Side-chain replacements in a minibinder against a Sushi domain-containing protein

The target is a Sushi domain-containing protein from Mycobacteriaceae.

Target sequence: MLAETYGVRHFGTPSGNIFCTIDNEWPKPSVRCDLNKATFTPPPRPTRDCYGVWGRSVTMTIGENPAFRCISDSAGGENLFVLKYGDDTKVGPFQCSSRNDGITCVDTTSSRGFRLAQQSYEFLH

Starting binder, 93 residues: MRRKRIRVYVRLEVGYHIHVIPLRVSEDDDIDEIIEEIRRRVEEVAKKFPVYKKAIPYLKESDLREFLERVIKRARKSRSDIEVVGFRISRGR

Predicted complex (target, then binder):
Amino acid sequence: MLAETYGVRHFGTPSGNIFCTIDNEWPKPSVRCDLNKATFTPPPRPTRDCYGVWGRSVTMTIGENPAFRCISDSAGGENLFVLKYGDDTKVGPFQCSSRNDGITCVDTTSSRGFRLAQQSYEFLH
Amino acid sequence: MRRKRIRVYVRLEVGYHIHVIPLRVSEDDDIDEIIEEIRRRVEEVAKKFPVYKKAIPYLKESDLREFLERVIKRARKSRSDIEVVGFRISRGR
Repeated sequence: MLAETYGVRHFGTPSGNIFCTIDNEWPKPSVRCDLNKATFTPPPRPTRDCYGVWGRSVTMTIGENPAFRCISDSAGGENLFVLKYGDDTKVGPFQCSSRNDGITCVDTTSSRGFRLAQQSYEFLH
Repeated sequence: MRRKRIRVYVRLEVGYHIHVIPLRVSEDDDIDEIIEEIRRRVEEVAKKFPVYKKAIPYLKESDLREFLERVIKRARKSRSDIEVVGFRISRGR
């Protein structure tokens, strides 16, 4: 019997400013959210070089803390669905919540997570 | 019927650097040809952004083949829907 152990969920916020992917695939679950526009100051880069864009993408892998990433791609999926304000989506251990203060994604096994909005970000415990 | 209803997102990761390569494949495609296309696309990204050359040794054909076999089997059972799947190639250190 085949159990479905794979899954990727692409979604965006109603404003179109934030788009996220929850990936419960090979080899470990992760979530990534990208901002089109941000007015906050991102944290300093942990590495001298970034061959892309810094401060617009946060990733979290199961069992690890969230972190900003240097991205060299175009994030966003082809057929994004809109996660309406007040709604949640969950794939495997990750749950993301769309609210007026941005998108919040949490690893439900550890309560670690992040919130992203145009004007602010927050790393959760 | 050549509808490519499997969407594969291949993620290259080296430290804090991330690049996702989208591919569209059919459950009827030859797995060997899909693997070669993934290698070509990874090489293209690594040529443009040399940091990703460090991830190439972690693209193990056996892992990729196992992944694709499972994905195609699942897609054949569901036939009516688009399948969205991910495969990560990562140098964690």

All structures and binding outcomes here are computed predictions, with no measurements behind them.

1. Predicted affinity class for Asp63Leu with Arg74Met: essentially unaltered from the incumbent, the best design so far. Both sites lie in binder helix 3. Leu63 only grazes target Trp26, against which Asp63 rests, and uncharged Met74 gives up the arginine's salt bridge to target Glu25 and its packing on Tyr6. These contacts appear dispensable here. The starting design remains the incumbent.

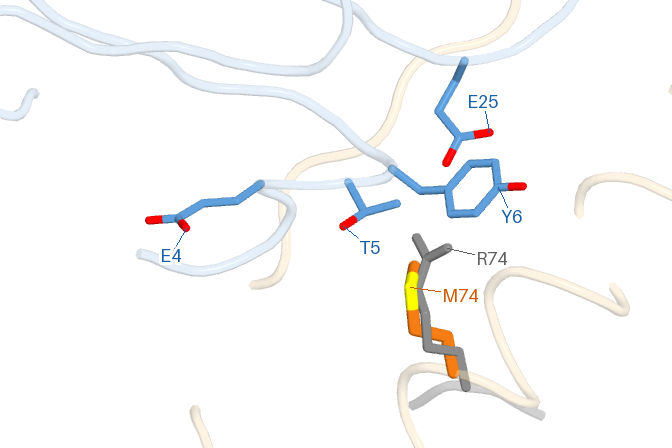
Arg74Met near target Tyr6 and Glu25, with the old side chain gray, the new one orange and target residues blue. Each close-up shows one of several predicted models, with close polar atoms joined by dashes; a bond that most other predictions lack is treated as absent in the text.

2. Phe49Asp with Arg74Met seems, in the model, to diminish affinity. Phe49, in a binder loop, lies against target Ser72, which the short, charged aspartate hardly reaches. Met74 again forms no salt bridge, and binder His17 loses its hydrogen bond to the target Tyr51 backbone. Since mutant 1 tolerates Met74, the missing ring is the likelier cause. Neither replacement is kept.

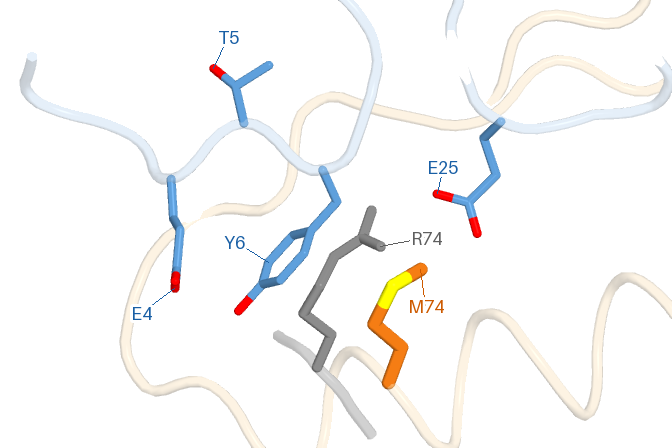
Arg74Met beside target Glu4, Thr5, Tyr6 and Glu25.

3. For Tyr9Phe with Val85Glu, the computed call is no real difference. In binder strand 1, Tyr9 packs against target His10, whereas Phe9 only brushes Val8. In strand 3, Val85 contacts target Glu25, whereas Glu85 skims Gly7 and Val8. These lighter contacts carry no evident cost, and the incumbent stands.

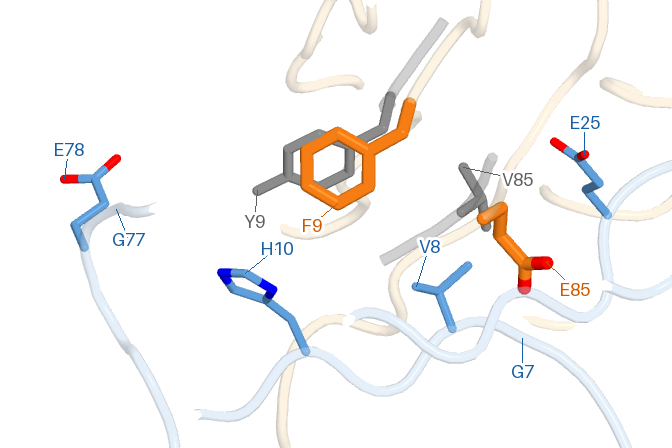
Val85Glu and Tyr9Phe with target Gly7, Val8, His10 and Glu25.

4. Status of Glu13Arg with Val84Pro: predicted affinity diminished versus the incumbent. Arg13, in binder strand 1, gains a hydrogen bond to target Thr61 and a salt bridge to Glu64, but brings positive charge near target Arg69, which Glu13 touches lightly. Pro84 retains the packing on target Val8 and adds a backbone hydrogen bond to it, while binder His17 loses its bond to target Tyr51. Repulsion, or proline's poor fit in a strand, may outweigh the gains. Both are dropped.

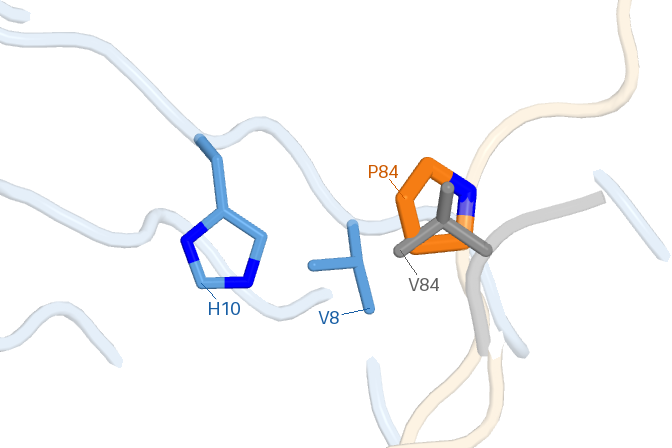
Val84Pro beside target Val8 and His10.

5. Modelled affinity following Arg11Met, His19Phe, Phe87Thr and Arg88Lys turns out lower. Met11 cannot reproduce the arginine's hydrogen bond to target Ser30. Phe19, in binder strand 2, still packs against target Ser72 and Asp73 but lacks the ring nitrogens that let histidine bond to Ser72. Thr87 and Lys88 leave target Trp26 and Pro27, respectively. Lost polar pairing and lost packing could both contribute, and the mutant is discarded.

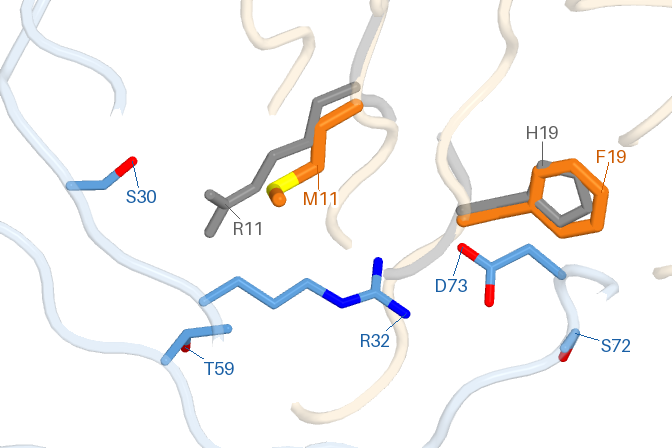
His19Phe and Arg11Met with target Ser30, Arg32, Thr59, Ser72 and Asp73.

6. Here is the call for Phe49Tyr, Ile72Ala, Ser78Arg and Arg88Ile: predicted binding is up. Ile88 preserves the packing on target Pro27 and gains a backbone hydrogen bond with Trp26, perhaps because a β-branched residue suits binder strand 3. Binder Arg70 acquires a bond to the target Glu25 backbone. Tyr49 rests on target Ser72 as phenylalanine does, and binder positions 72 and 78 make no lasting target contact before or after. Credit cannot be divided, and all four replacements enter the new incumbent.

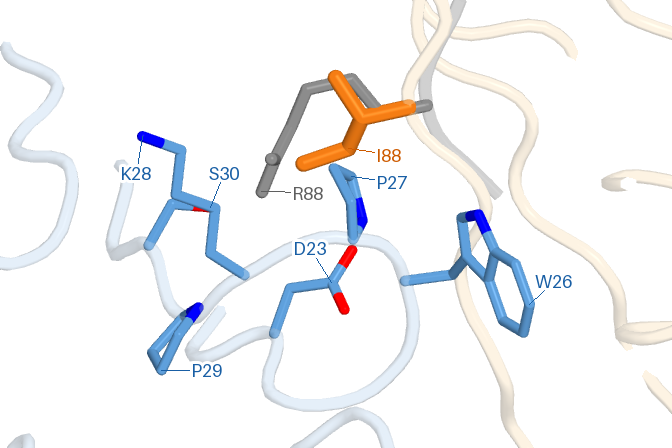
Arg88Ile near target Asp23, Trp26, Pro27 and Lys28.

7. Predicted affinity class for Tyr9Met, Arg70Glu, Val84Ile and Gly86Lys: compromised. Met9 leaves target His10. Charge reversal at binder position 70 removes the salt bridge and hydrogen bond to target Glu25 and the packing on Trp26. Ile84 contacts target Val8 and His10 but loses the backbone bond to Val8. Lys86, replacing a glycine with only glancing contacts, forms a salt bridge to target Asp23 and hydrogen bonds to Ser30 and the Lys28 backbone, apparently without making up the losses. None is retained.

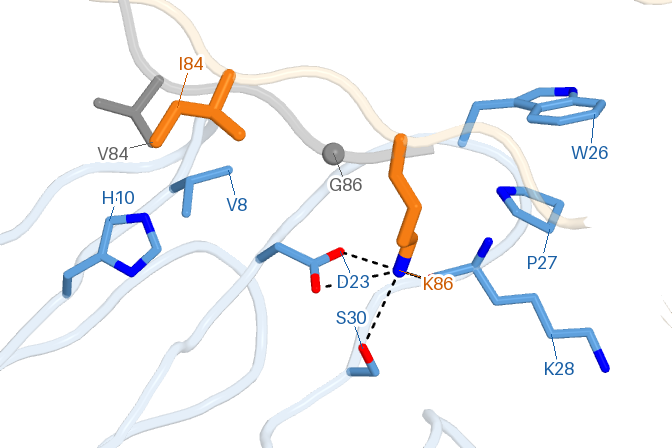
Gly86Lys and Val84Ile with target Val8, His10, Asp23, Lys28 and Ser30.

8. Tyr49Phe with Val85Glu is expected to weaken binding. Phe49 still lies against target Ser72, so the contacts show no role for the missing hydroxyl. Glu85 trades the valine's packing on target Glu25 for a like-charge approach to it, and binder Glu66 and Phe67 lose their hold on target Trp26. Repulsion in this pose may loosen that edge of the interface. The incumbent is unchanged.

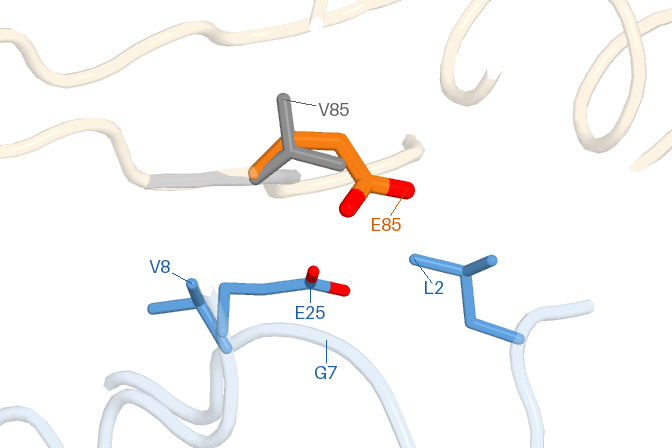
Val85Glu near target Gly7, Val8 and Glu25.

9. For Tyr49Arg with Phe67Ile, the computed call is far worse. Arg49 maintains contact with target Ser72. In binder helix 3, Phe67 spans target Glu25 and Trp26, but the smaller isoleucine covers only Trp26. Binder Glu66 and Arg70 also come off that tryptophan, and Arg70 loses its bond to the target Glu25 backbone. The helix may be less well seated, although either lost ring could matter. The mutant is set aside.

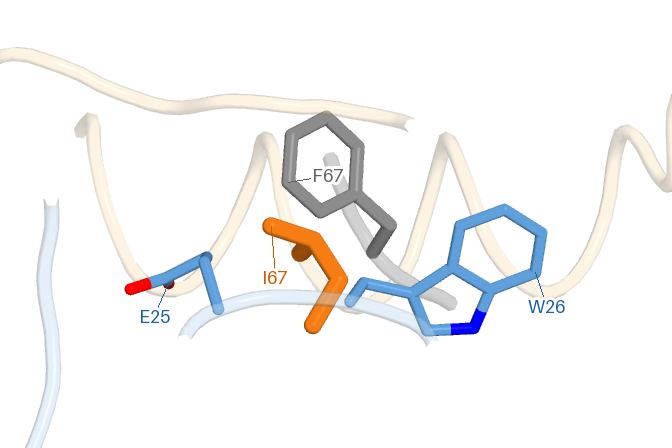
Phe67Ile beside target Glu25 and Trp26.

10. Status of Asp63Glu with Arg70Thr: modelled affinity falls below the incumbent's. Glu63 packs against target Trp26 just as aspartate does. Thr70, short and neutral, loses all the arginine's contacts with target Glu25 and Trp26. Taken with mutant 7, this suggests that the acidic target loop favors a long cationic side chain at binder position 70. Neither replacement is kept.

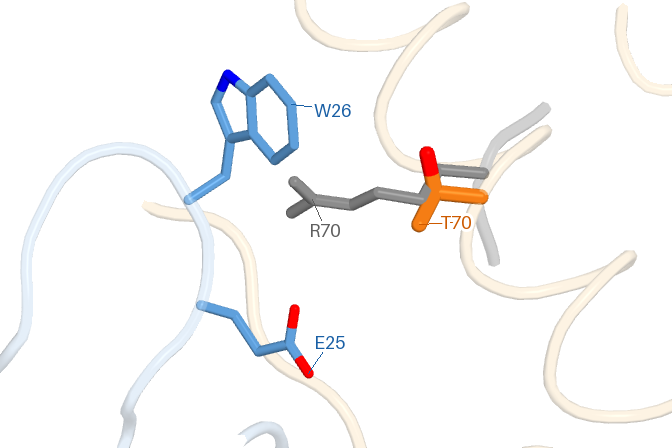
Arg70Thr beside target Glu25 and Trp26.

11. Computed affinity following Arg7Leu, Val20Met, Tyr52Val and Arg74Leu turns out lower. The leucines abolish the salt bridges from binder position 7 to target Glu78 and from position 74 to target Glu25, though Leu74 packs on target Tyr6. Val52, in helix 2, lacks the tyrosine's hydrogen bond to target Ser72. Met20 preserves the backbone bond to target Asp73. The pose shifts, and new bonds elsewhere seem not to offset these polar losses. The incumbent stands.

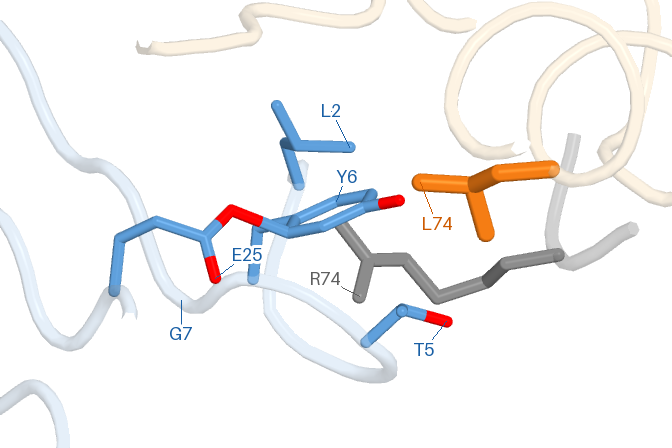
Arg74Leu near target Thr5, Tyr6, Gly7 and Glu25.

12. Here is the call for Val85Glu with Ile89Thr: predicted binding is up. The pose shifts, and position 85 moves from target Glu25 to pack on Val8 and hydrogen-bond to His10. Binder Tyr9 also bonds to His10, Arg11 gains a salt bridge to target Asp23, and Phe87 reaches target Val8. Some contacts lapse, including that of binder Asp63 with target Trp26. Position 89 stays clear of the target throughout. Because Glu85 brings no gain in mutants 3 and 8, its value probably depends on the new pose, which Thr89 may favor indirectly. Both join the incumbent.

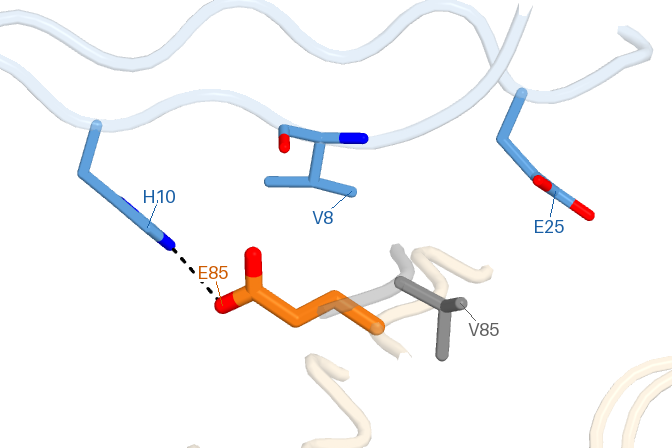
Val85Glu with target Val8, His10 and Glu25.

13. Predicted affinity class for Arg11His, His17Asp, Tyr49Phe and Phe87Met: compromised. His11 reaches neither of the arginine's partners, target Asp23 and Ser30. Asp17 exchanges contacts with target Asp49 and Cys70 for packing on Cys50 and Tyr51 and bonds to the Tyr51 and Gly52 backbone. Phe49 stays on target Ser72. Met87 keeps target Asp23 and adds a backbone bond to Glu25, but leaves Val8 and Thr21. Loss of Arg11 is one plausible cause, and all four are dropped.

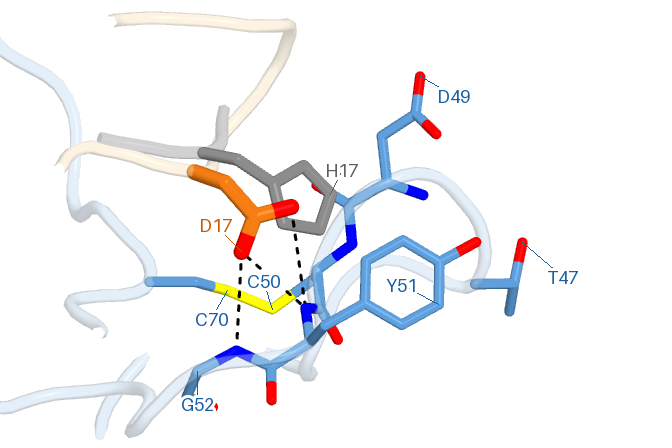
His17Asp among target Asp49, Cys50, Tyr51, Gly52 and Cys70.

14. Tyr9Phe with Phe87Gln seems, by prediction, to leave affinity about intact. Phe9 packs on target His10 without the hydroxyl's hydrogen bond. Gln87 gives up packing on target Val8 and Thr21 but bonds to Asp23 and, through its backbone, to Glu25 and Trp26. Binder Arg11 loses its salt bridge, while Asp63 and Glu66 return to target Trp26. Gains and losses appear to balance, so the incumbent stays.

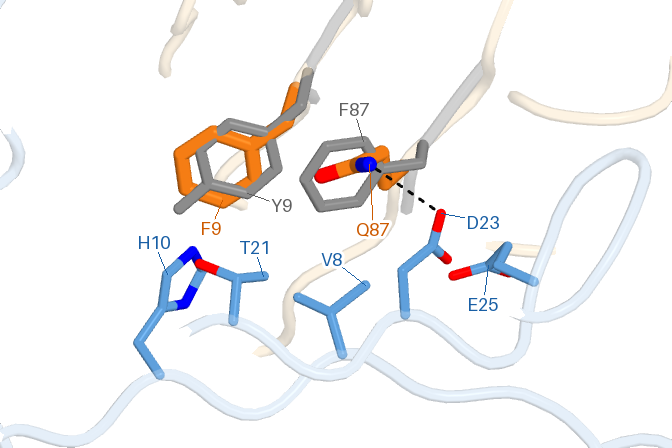
Phe87Gln and Tyr9Phe with target Val8, His10, Thr21, Asp23 and Glu25.

15. For Arg11Gln, Tyr16Val, Tyr52His and Glu85Asp, the computed call is far worse. The complex cannot be modelled reliably, so the new contacts are unknown. In the incumbent, these positions engage target Asp23 and Ser30, Pro46 and Cys70, Ser72, and Val8 and His10, respectively. Shortening side chains at such scattered anchors may remove too much at once. The mutant is discarded.

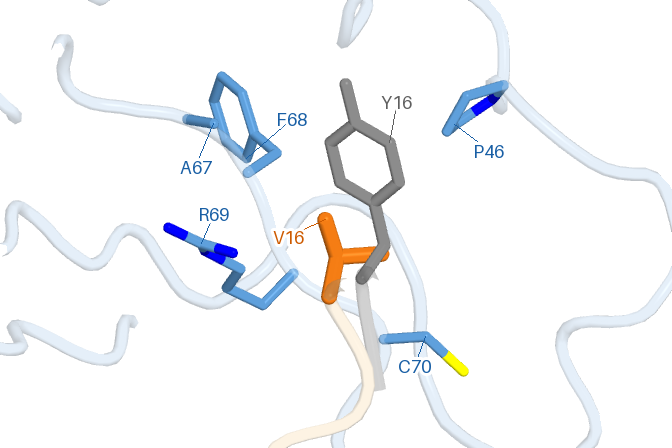
Tyr16Val, laid onto the earlier design's pose, near target Pro46, Arg69 and Cys70.

16. Status of Tyr9Phe, Tyr49His, Phe67Ile and Arg91Tyr: predicted affinity diminished versus the incumbent. Phe9 again lacks the bond to target His10, His49 stays on target Ser72, and position 67 shifts its faint contact from target Glu25 to Trp26. Tyr91, in strand 3, packs on target Pro27 and Lys28, relieving a like-charge approach to Lys28 but sacrificing the salt bridge to Glu64. Tyr9Phe is tolerated in mutants 3 and 14, so the other replacements are likelier causes. None is kept.

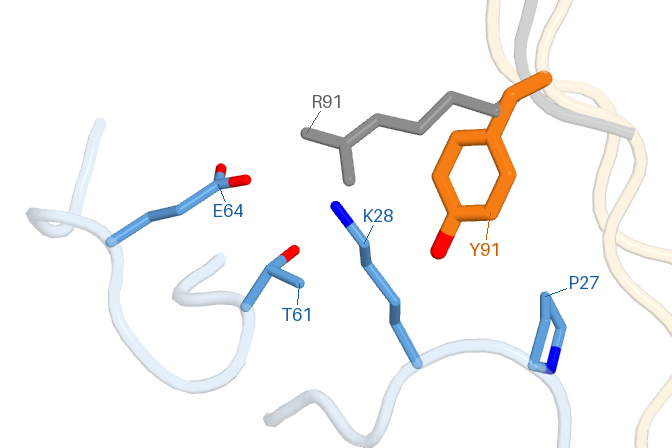
Arg91Tyr near target Pro27, Lys28, Thr61 and Glu64.

The best design overall is mutant 12, carrying Phe49Tyr, Ile72Ala, Ser78Arg, Val85Glu, Arg88Ile and Ile89Thr. It is predicted to bind far better than the starting design, and its interface is modelled with confidence.

Final sequence: MRRKRIRVYVRLEVGYHIHVIPLRVSEDDDIDEIIEEIRRRVEEVAKKYPVYKKAIPYLKESDLREFLERVAKRARKRRSDIEVEGFITSRGR

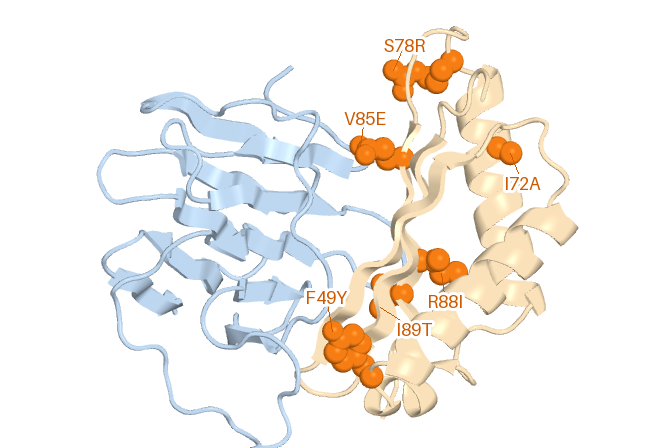
The whole final complex, with the target pale blue, the binder pale orange and side chains that differ from the start as orange spheres.

The predictions favor a binder whose residues 16 to 20 form backbone hydrogen bonds with target Cys70, Ser72 and Asp73. Alongside, binder Tyr16 covers target Pro46, Ile18 packs on target Thr59 and Arg69, and His19 and Tyr52 hydrogen-bond to target Ser72. Tyrosine is preferred at binder position 49: every mutant replacing it fares worse, though always with other changes and for no reason evident from its contacts.

The models also favor complementary charges: arginine at binder positions 11 and 70, facing target Asp23 and Glu25, and glutamate at 13, facing target Arg69. Glu85 suits the site when it reaches target His10 rather than Glu25. Binder positions 9 and 87 tolerate phenylalanine and glutamine, respectively, when changed together, and Arg74 appears dispensable in the starting pose. The changes to avoid, all inferred from combined replacements, are shortening Arg11 or Arg70, removing the ring at binder positions 49 or 67, and stripping the binder's hydrogen bonds to target Ser72.